Student: The target is an anti-sigma factor antagonist from Actinoplanes, or possibly one domain of it: MTGSFAVSKHDDGAGVIRLAVRGEIDDEVSDALAEIVANAAAQPGVTMLVIDLEKVRFLAAAGIRALLEGRAAALQHGRAYQVVNPRGVVHGVLATTGLLSLFQTTVRRAPASRARLGS

The starting minibinder is: SSELEEKLVEALFDYLKIAFKYGIDISPLISALKKYGFPDLEKYSEEEIREILRKIAEEIIRNAQ

Predicted complex (target, then binder):
């Protein structure tokens, strides 16, 4: 099935948490990925969440959804969010769908009370 | 492979559904579809859209090599 799906969490310092994802991201694992990302975004002291796709071999639509939900969660907690290192067909999917710039551009919403007007 | 190609076709097709849910601009995917002569998606059945997406999937696989 989705043989080696895994996520490793790395503390890169200065509040930067890197989630190194590997394997194939399909319907079976996408909810788990979204939950892992949301939990990391909620941790105290996080300033930036980096989703590293270097070892991801395939990204289904549900995986794209998980990355988008993760982005929304990070921004709701006032964290910067970036997706990095898409390779091969994963890069092709993100480029063709126009998501490459959305995911690779670092975005941050201020973690102040007035920043809670939307997602 | 034809298995990878079919997985990519379904990923792109399902992405269209997600794009509407999240309000994502699909113009980049529309532009890719236009390269194969299909400028008006409303004229085509789901099966026809999948055939166009297959051409895009083939290109993605080629470019990944």
């Amino acid at each position: 099935m989705t043989g080696s799906f895994a996520v490793s969490k790395h503390d890169d310092g200065a509040g930067v948490i890197r989630l190194a994802v590997r394997g194939e991201i399909d319907d079976e694992v996408s909810d788990a990925l979204a939950e892992i990302v949301a939990n990391a975004a909620a941790q105290p002291g996080v300033t930036m969440l980096v989703i590293d796709l270097e070892k991801v071999r395939f990204l289904a639509a549900a995986g794209i959804r998980a990355l988008l939900e993760g982005r929304a969660a990070a921004l709701q907690h006032g964290r910067a969010y970036q997706v990095v290192n898409p390779r091969g067909v994963v890069h092709g999917v993100l480029a063709t769908t126009g998501l490459l710039s959305l995911f690779q551009t670092t975005v941050r919403r201020a973690p102040a009370s007035r920043a809670r007007l939307g997602s | 492979s034809s298995e990878l190609e079919e997985k990519l076709v379904e990923a792109l097709f399902d992405y269209l559904k997600i794009a509407f849910k999240y309000g994502i601009d699909i113009s980049p995917l529309i532009s890719a579809l236009k390269k194969y002569g299909f400028p008006d998606l409303e004229k085509y059945s789901e099966e026809e859209i999948r055939e166009i997406l297959r051409k895009i999937a083939e290109e993605i696989i080629r470019n990944a090599q």

Tutor: Every structure and binding outcome here is computed rather than measured.

Student: With glutamate in place of the binder's Ala64, does the mutant gain or lose affinity?

Tutor: It is predicted to lose affinity. Ala64, in helix 3, nestles against the target's Gly88 and Val89. Glutamate reaches the target's Gly92 and hydrogen-bonds to His91 but leaves Val89, apparently a poor trade.

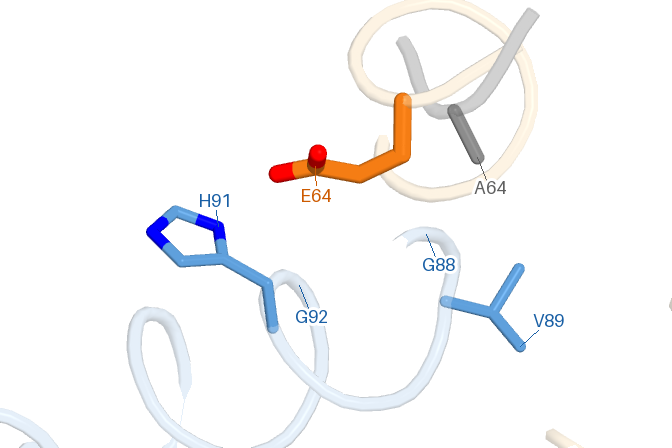
Glutamate (orange) in place of Ala64 (gray), with target Gly88, Val89, His91 and Gly92 (blue). Only one of the repeated predictions is pictured each time, with dashes for its possible hydrogen bonds; the text counts only contacts that most of the models share.

Student: How does tyrosine in place of the binder's Leu8 compare?

Tutor: It probably underperforms the incumbent by far. Leu8, in helix 1, meets the target's hydrophobic Phe58 and Val89. The mutant has no reliable bound model; perhaps the ring is too bulky.

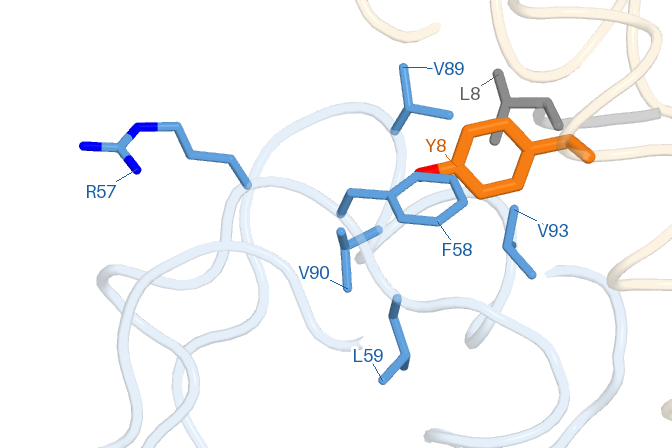
Tyrosine in place of Leu8, near target Phe58, Val89 and Val93.

Student: Are glutamine in place of the binder's Tyr15, arginine for Tyr22 and alanine for Ile56 a gain or a loss?

Tutor: A large predicted loss, with no convincing placement. Tyr15 lies against the target's Ile64, Thr97 and Leu99, hydrogen-bonding to Thr97's backbone. Tyr22 contacts target Arg65 and hydrogen-bonds to Glu69, while Ile56 grazes Thr96. Losing the rings may hurt, but no change is isolated.

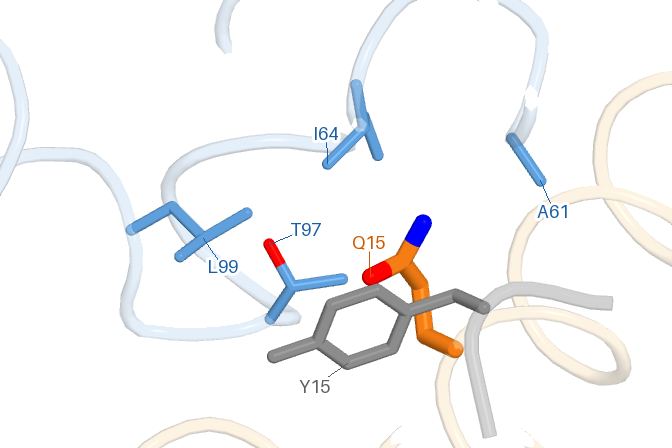
Glutamine in place of Tyr15, overlaid on the earlier pose, with target Ile64, Thr97 and Leu99.

Student: What happens to affinity with tryptophan in place of the binder's Leu8, histidine for Leu12 and tyrosine for Ile24?

Tutor: Predicted affinity falls sharply, and the binding position is uncertain. Leu12 had brushed the target's Thr97, and Ile24, in a loop, had met its Leu68. Tryptophan may crowd position 8, though any of these rings could be responsible.

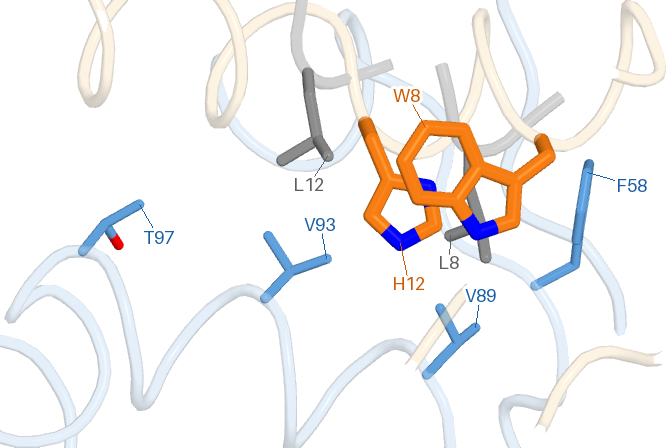
Tryptophan and histidine in place of Leu8 and Leu12, with target Phe58, Val89, Val93 and Thr97.

Student: Evaluate glycine in place of the binder's Leu8.

Tutor: It probably falls far behind the incumbent, and no dependable complex emerges. Glycine offers the target's Phe58 and Val89 no side chain and may also loosen the helix.

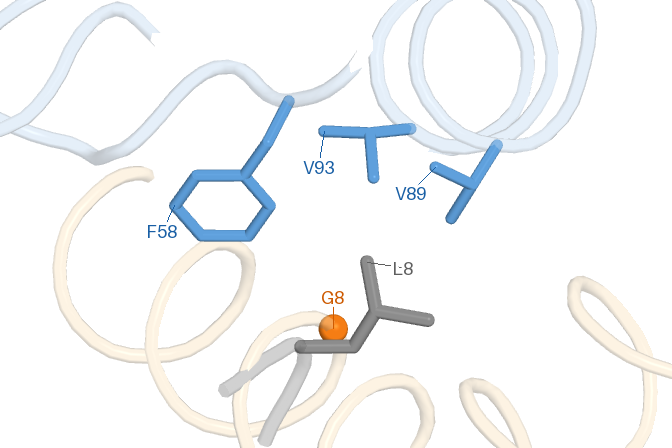
Glycine in place of Leu8, with target Phe58, Val89 and Val93.

Student: Gain or loss for phenylalanine in place of the binder's Tyr22, glutamate for Ile24 and glycine for Ala64?

Tutor: A heavy loss in the prediction, without a trustworthy pose. The changes remove the hydroxyl that can bond to target Glu69, charge the position facing Leu68, and strip the methyl beside Val89. Their effects can't be separated.

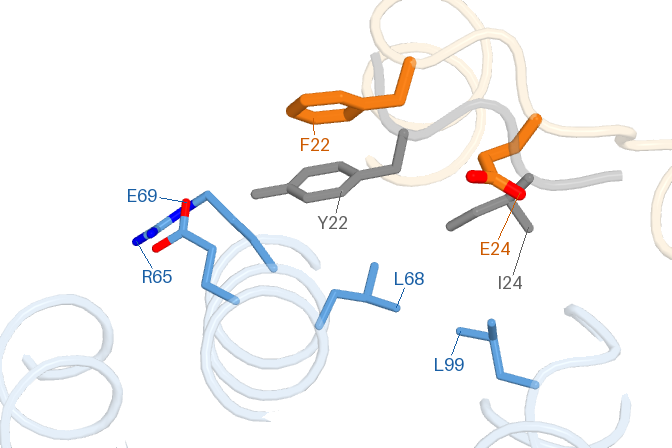
Phenylalanine and glutamate in place of Tyr22 and Ile24, overlaid on the earlier pose, with target Arg65, Leu68 and Glu69.

Student: Does threonine in place of the binder's Ile24 raise or lower affinity?

Tutor: Neither, by prediction, so the incumbent stays. Threonine, branched like isoleucine, still touches the target's Leu68, suggesting this loop position tolerates something smaller and more polar.

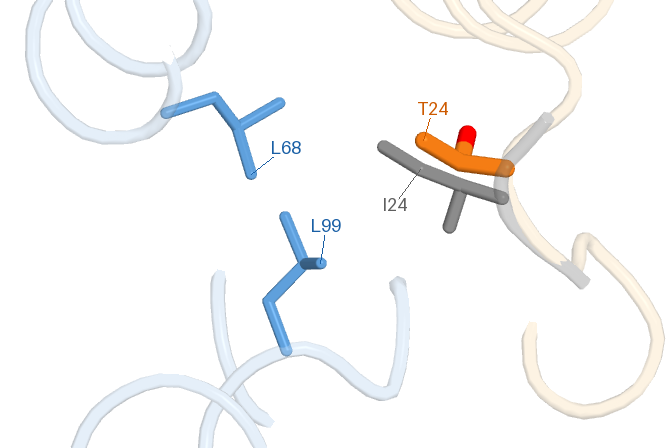
Threonine in place of Ile24, with target Leu68 and Leu99.

Student: How does leucine in place of the binder's Ile18 fare?

Tutor: It probably outperforms the incumbent, and replaces it. This helix 1 contact moves from the target's Ala61 to Arg65. Leucine may suit arginine's hydrocarbon stem, and generally favors helices more than isoleucine does.

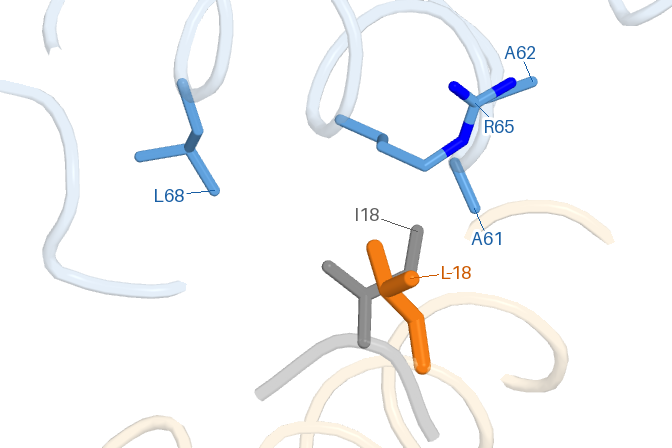
Leucine in place of Ile18, with target Ala61, Arg65 and Leu68.

Student: Is asparagine in place of the binder's Ala64 a gain or a loss?

Tutor: Seemingly a loss of predicted binding. It keeps the target's Gly88 but, like glutamate, lets go of Val89. A compact nonpolar group apparently fits better.

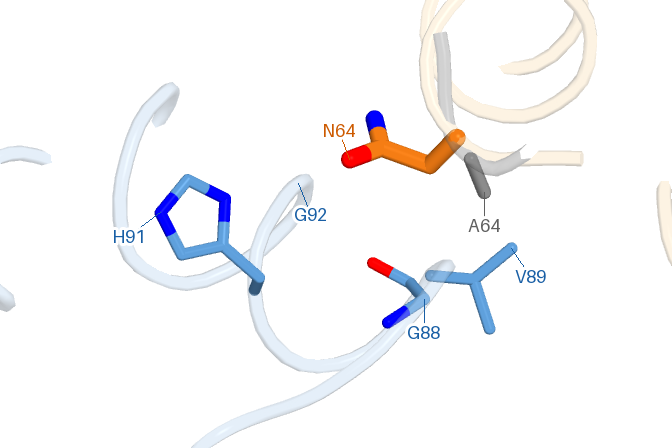
Asparagine in place of Ala64, with target Gly88, Val89, His91 and Gly92.

Student: Which way does affinity move with tyrosine in place of the binder's Leu4?

Tutor: Steeply down, in the prediction. Both residues contact the target's Phe58 and Val89 from helix 1, so the contacts don't explain it.

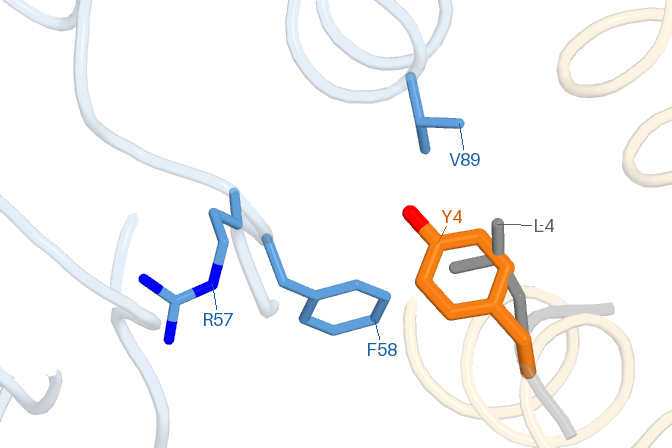
Tyrosine in place of Leu4, with target Arg57, Phe58 and Val89.

Student: Evaluate methionine in place of the binder's Leu33.

Tutor: It probably beats the incumbent, and is carried forward alongside Leu18. Neither side chain at this helix 2 position touches the target consistently, so any benefit is presumably indirect.

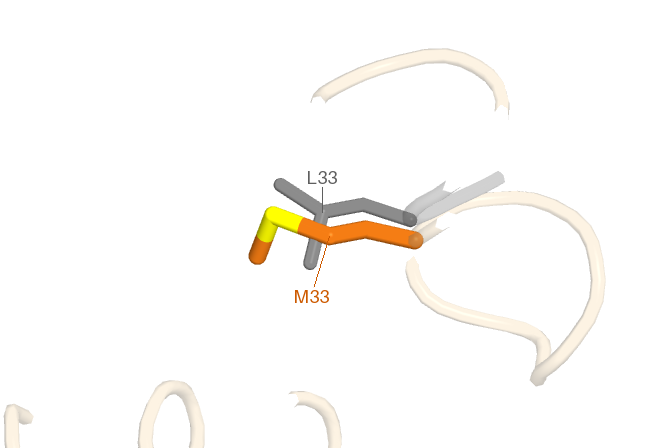
Methionine in place of Leu33, with no target residue near enough to draw.

Student: Do isoleucine in place of the binder's Leu8, valine for Leu12 and phenylalanine for Ile61 help or hurt?

Tutor: They hurt predicted binding greatly. Position 8 keeps the target's Val89 but loses Phe58. Position 12 still skims target Val93 and Thr97, and position 61 skims Val89. The binder shifts, and its Pro28 leaves Thr97. Shape seems to matter even among hydrophobic residues, though the culprit is unclear.

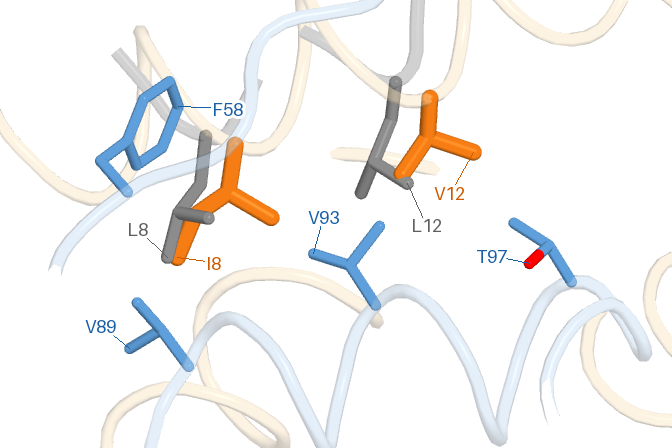
Isoleucine and valine in place of Leu8 and Leu12, with target Phe58, Val89, Val93 and Thr97.

Student: Does affinity rise or fall with isoleucine in place of the binder's Leu4, glutamine for Tyr22 and phenylalanine for Ile60?

Tutor: It is predicted to plunge, with no credible bound arrangement. Tyr22 has no lasting contact in this incumbent, but Leu4 meets the target's Phe58 and Val89, and Ile60 sits against its Val89, Gly92 and Val93. A ring may not fit there, though that isn't tested alone.

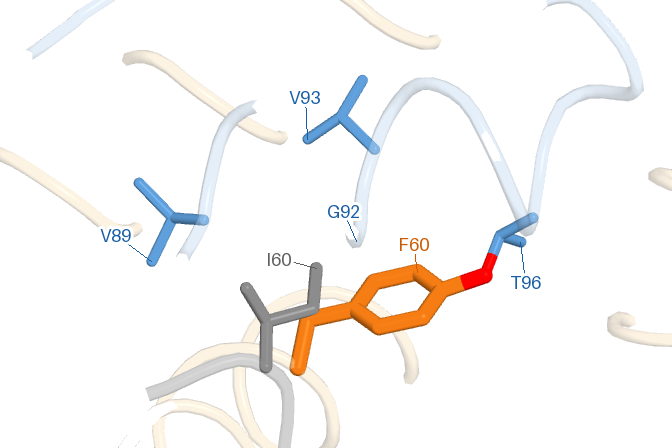
Phenylalanine in place of Ile60, with target Val89, Gly92, Val93 and Thr96.

Student: How does alanine in place of the binder's Leu8 compare?

Tutor: It probably underperforms the incumbent. Alanine only grazes the target's Phe58 and misses Val89, while binder Leu29 gains a backbone hydrogen bond to target Thr96. With glycine and tyrosine also losing, leucine's size looks well matched.

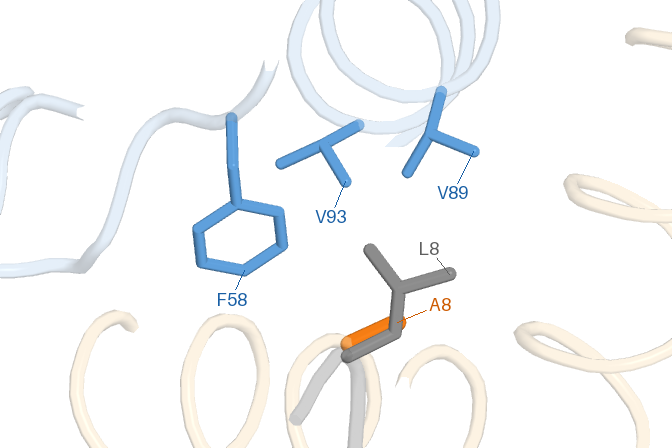
Alanine in place of Leu8, with target Phe58, Val89 and Val93.

Student: Gain or loss for valine in place of the binder's Tyr15, tyrosine for Ala32 and glutamine for Ala64?

Tutor: A large computed loss. Valine keeps the target's Thr97 and Leu99 but loses Ile64. Tyr32 presses on target Thr96, which alanine only brushed. Gln64 keeps Gly88 and trades packing against Val89 for a hydrogen bond to its backbone. Binder Ile24 and Leu29 pick up target Leu68 and Thr97, respectively. The new contacts apparently don't compensate, but blame can't be assigned.

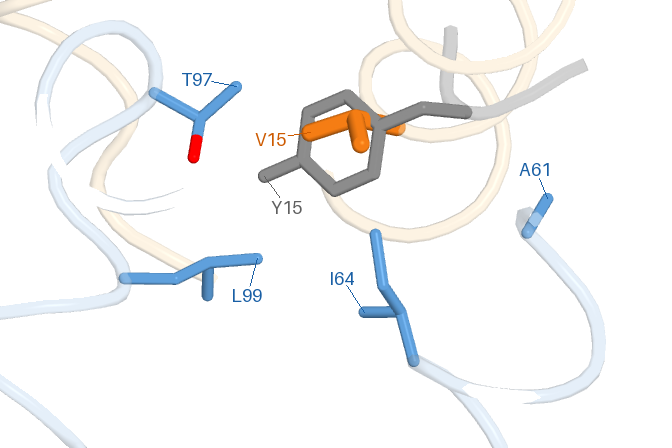
Valine in place of Tyr15, with target Ile64, Thr97 and Leu99.

Student: What happens to affinity with arginine in place of the binder's Lys7, lysine for Arg50 and glycine for Lys55?

Tutor: It is predicted to rise, making this the incumbent. Arg7 preserves lysine's salt bridge to the target's Glu24 and its contact with Phe58. Positions 50 and 55, in helix 3, make no regular target contact before or after, though binder Ile56 now rests on target Thr96. No single change can take the credit.

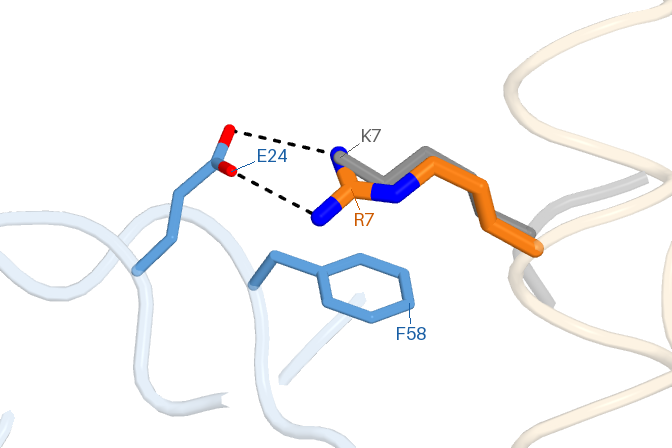
Arginine in place of Lys7, with target Glu24 and Phe58.

Student: Which design is best overall?

Tutor: That one, carrying Arg7, Leu18, Met33, Lys50 and Gly55. It is predicted to bind far better than the start, with a confidently modelled interface: SSELEERLVEALFDYLKLAFKYGIDISPLISAMKKYGFPDLEKYSEEEIKEILRGIAEEIIRNAQ

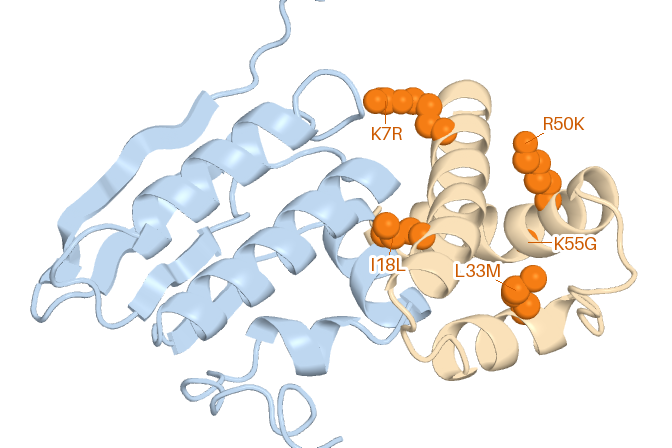
The final complex, target pale blue and binder pale orange, with side chains that differ from the start as orange spheres.

Student: What does this target want from a binder?

Tutor: The predictions favor closely fitted hydrophobic side chains. On the binder, that means leucines at 4 and 8 for the target's Phe58 and Val89, leucine at 18 beside its Ile64 and Arg65, and a small alanine at 64 against Gly88 and Val89.

The best design also keeps a positive charge at 7 for target Glu24, Tyr15 across Ile64, Thr97 and Leu99, and Ile60 against Val89, Gly92 and Val93, though none is tested alone. Binder position 24 tolerates threonine, and methionine is favored at 33, away from the interface.

The predictions argue against tyrosine at 4 or 8, shrinking position 8, and larger polar residues at 64, even when they add a hydrogen bond.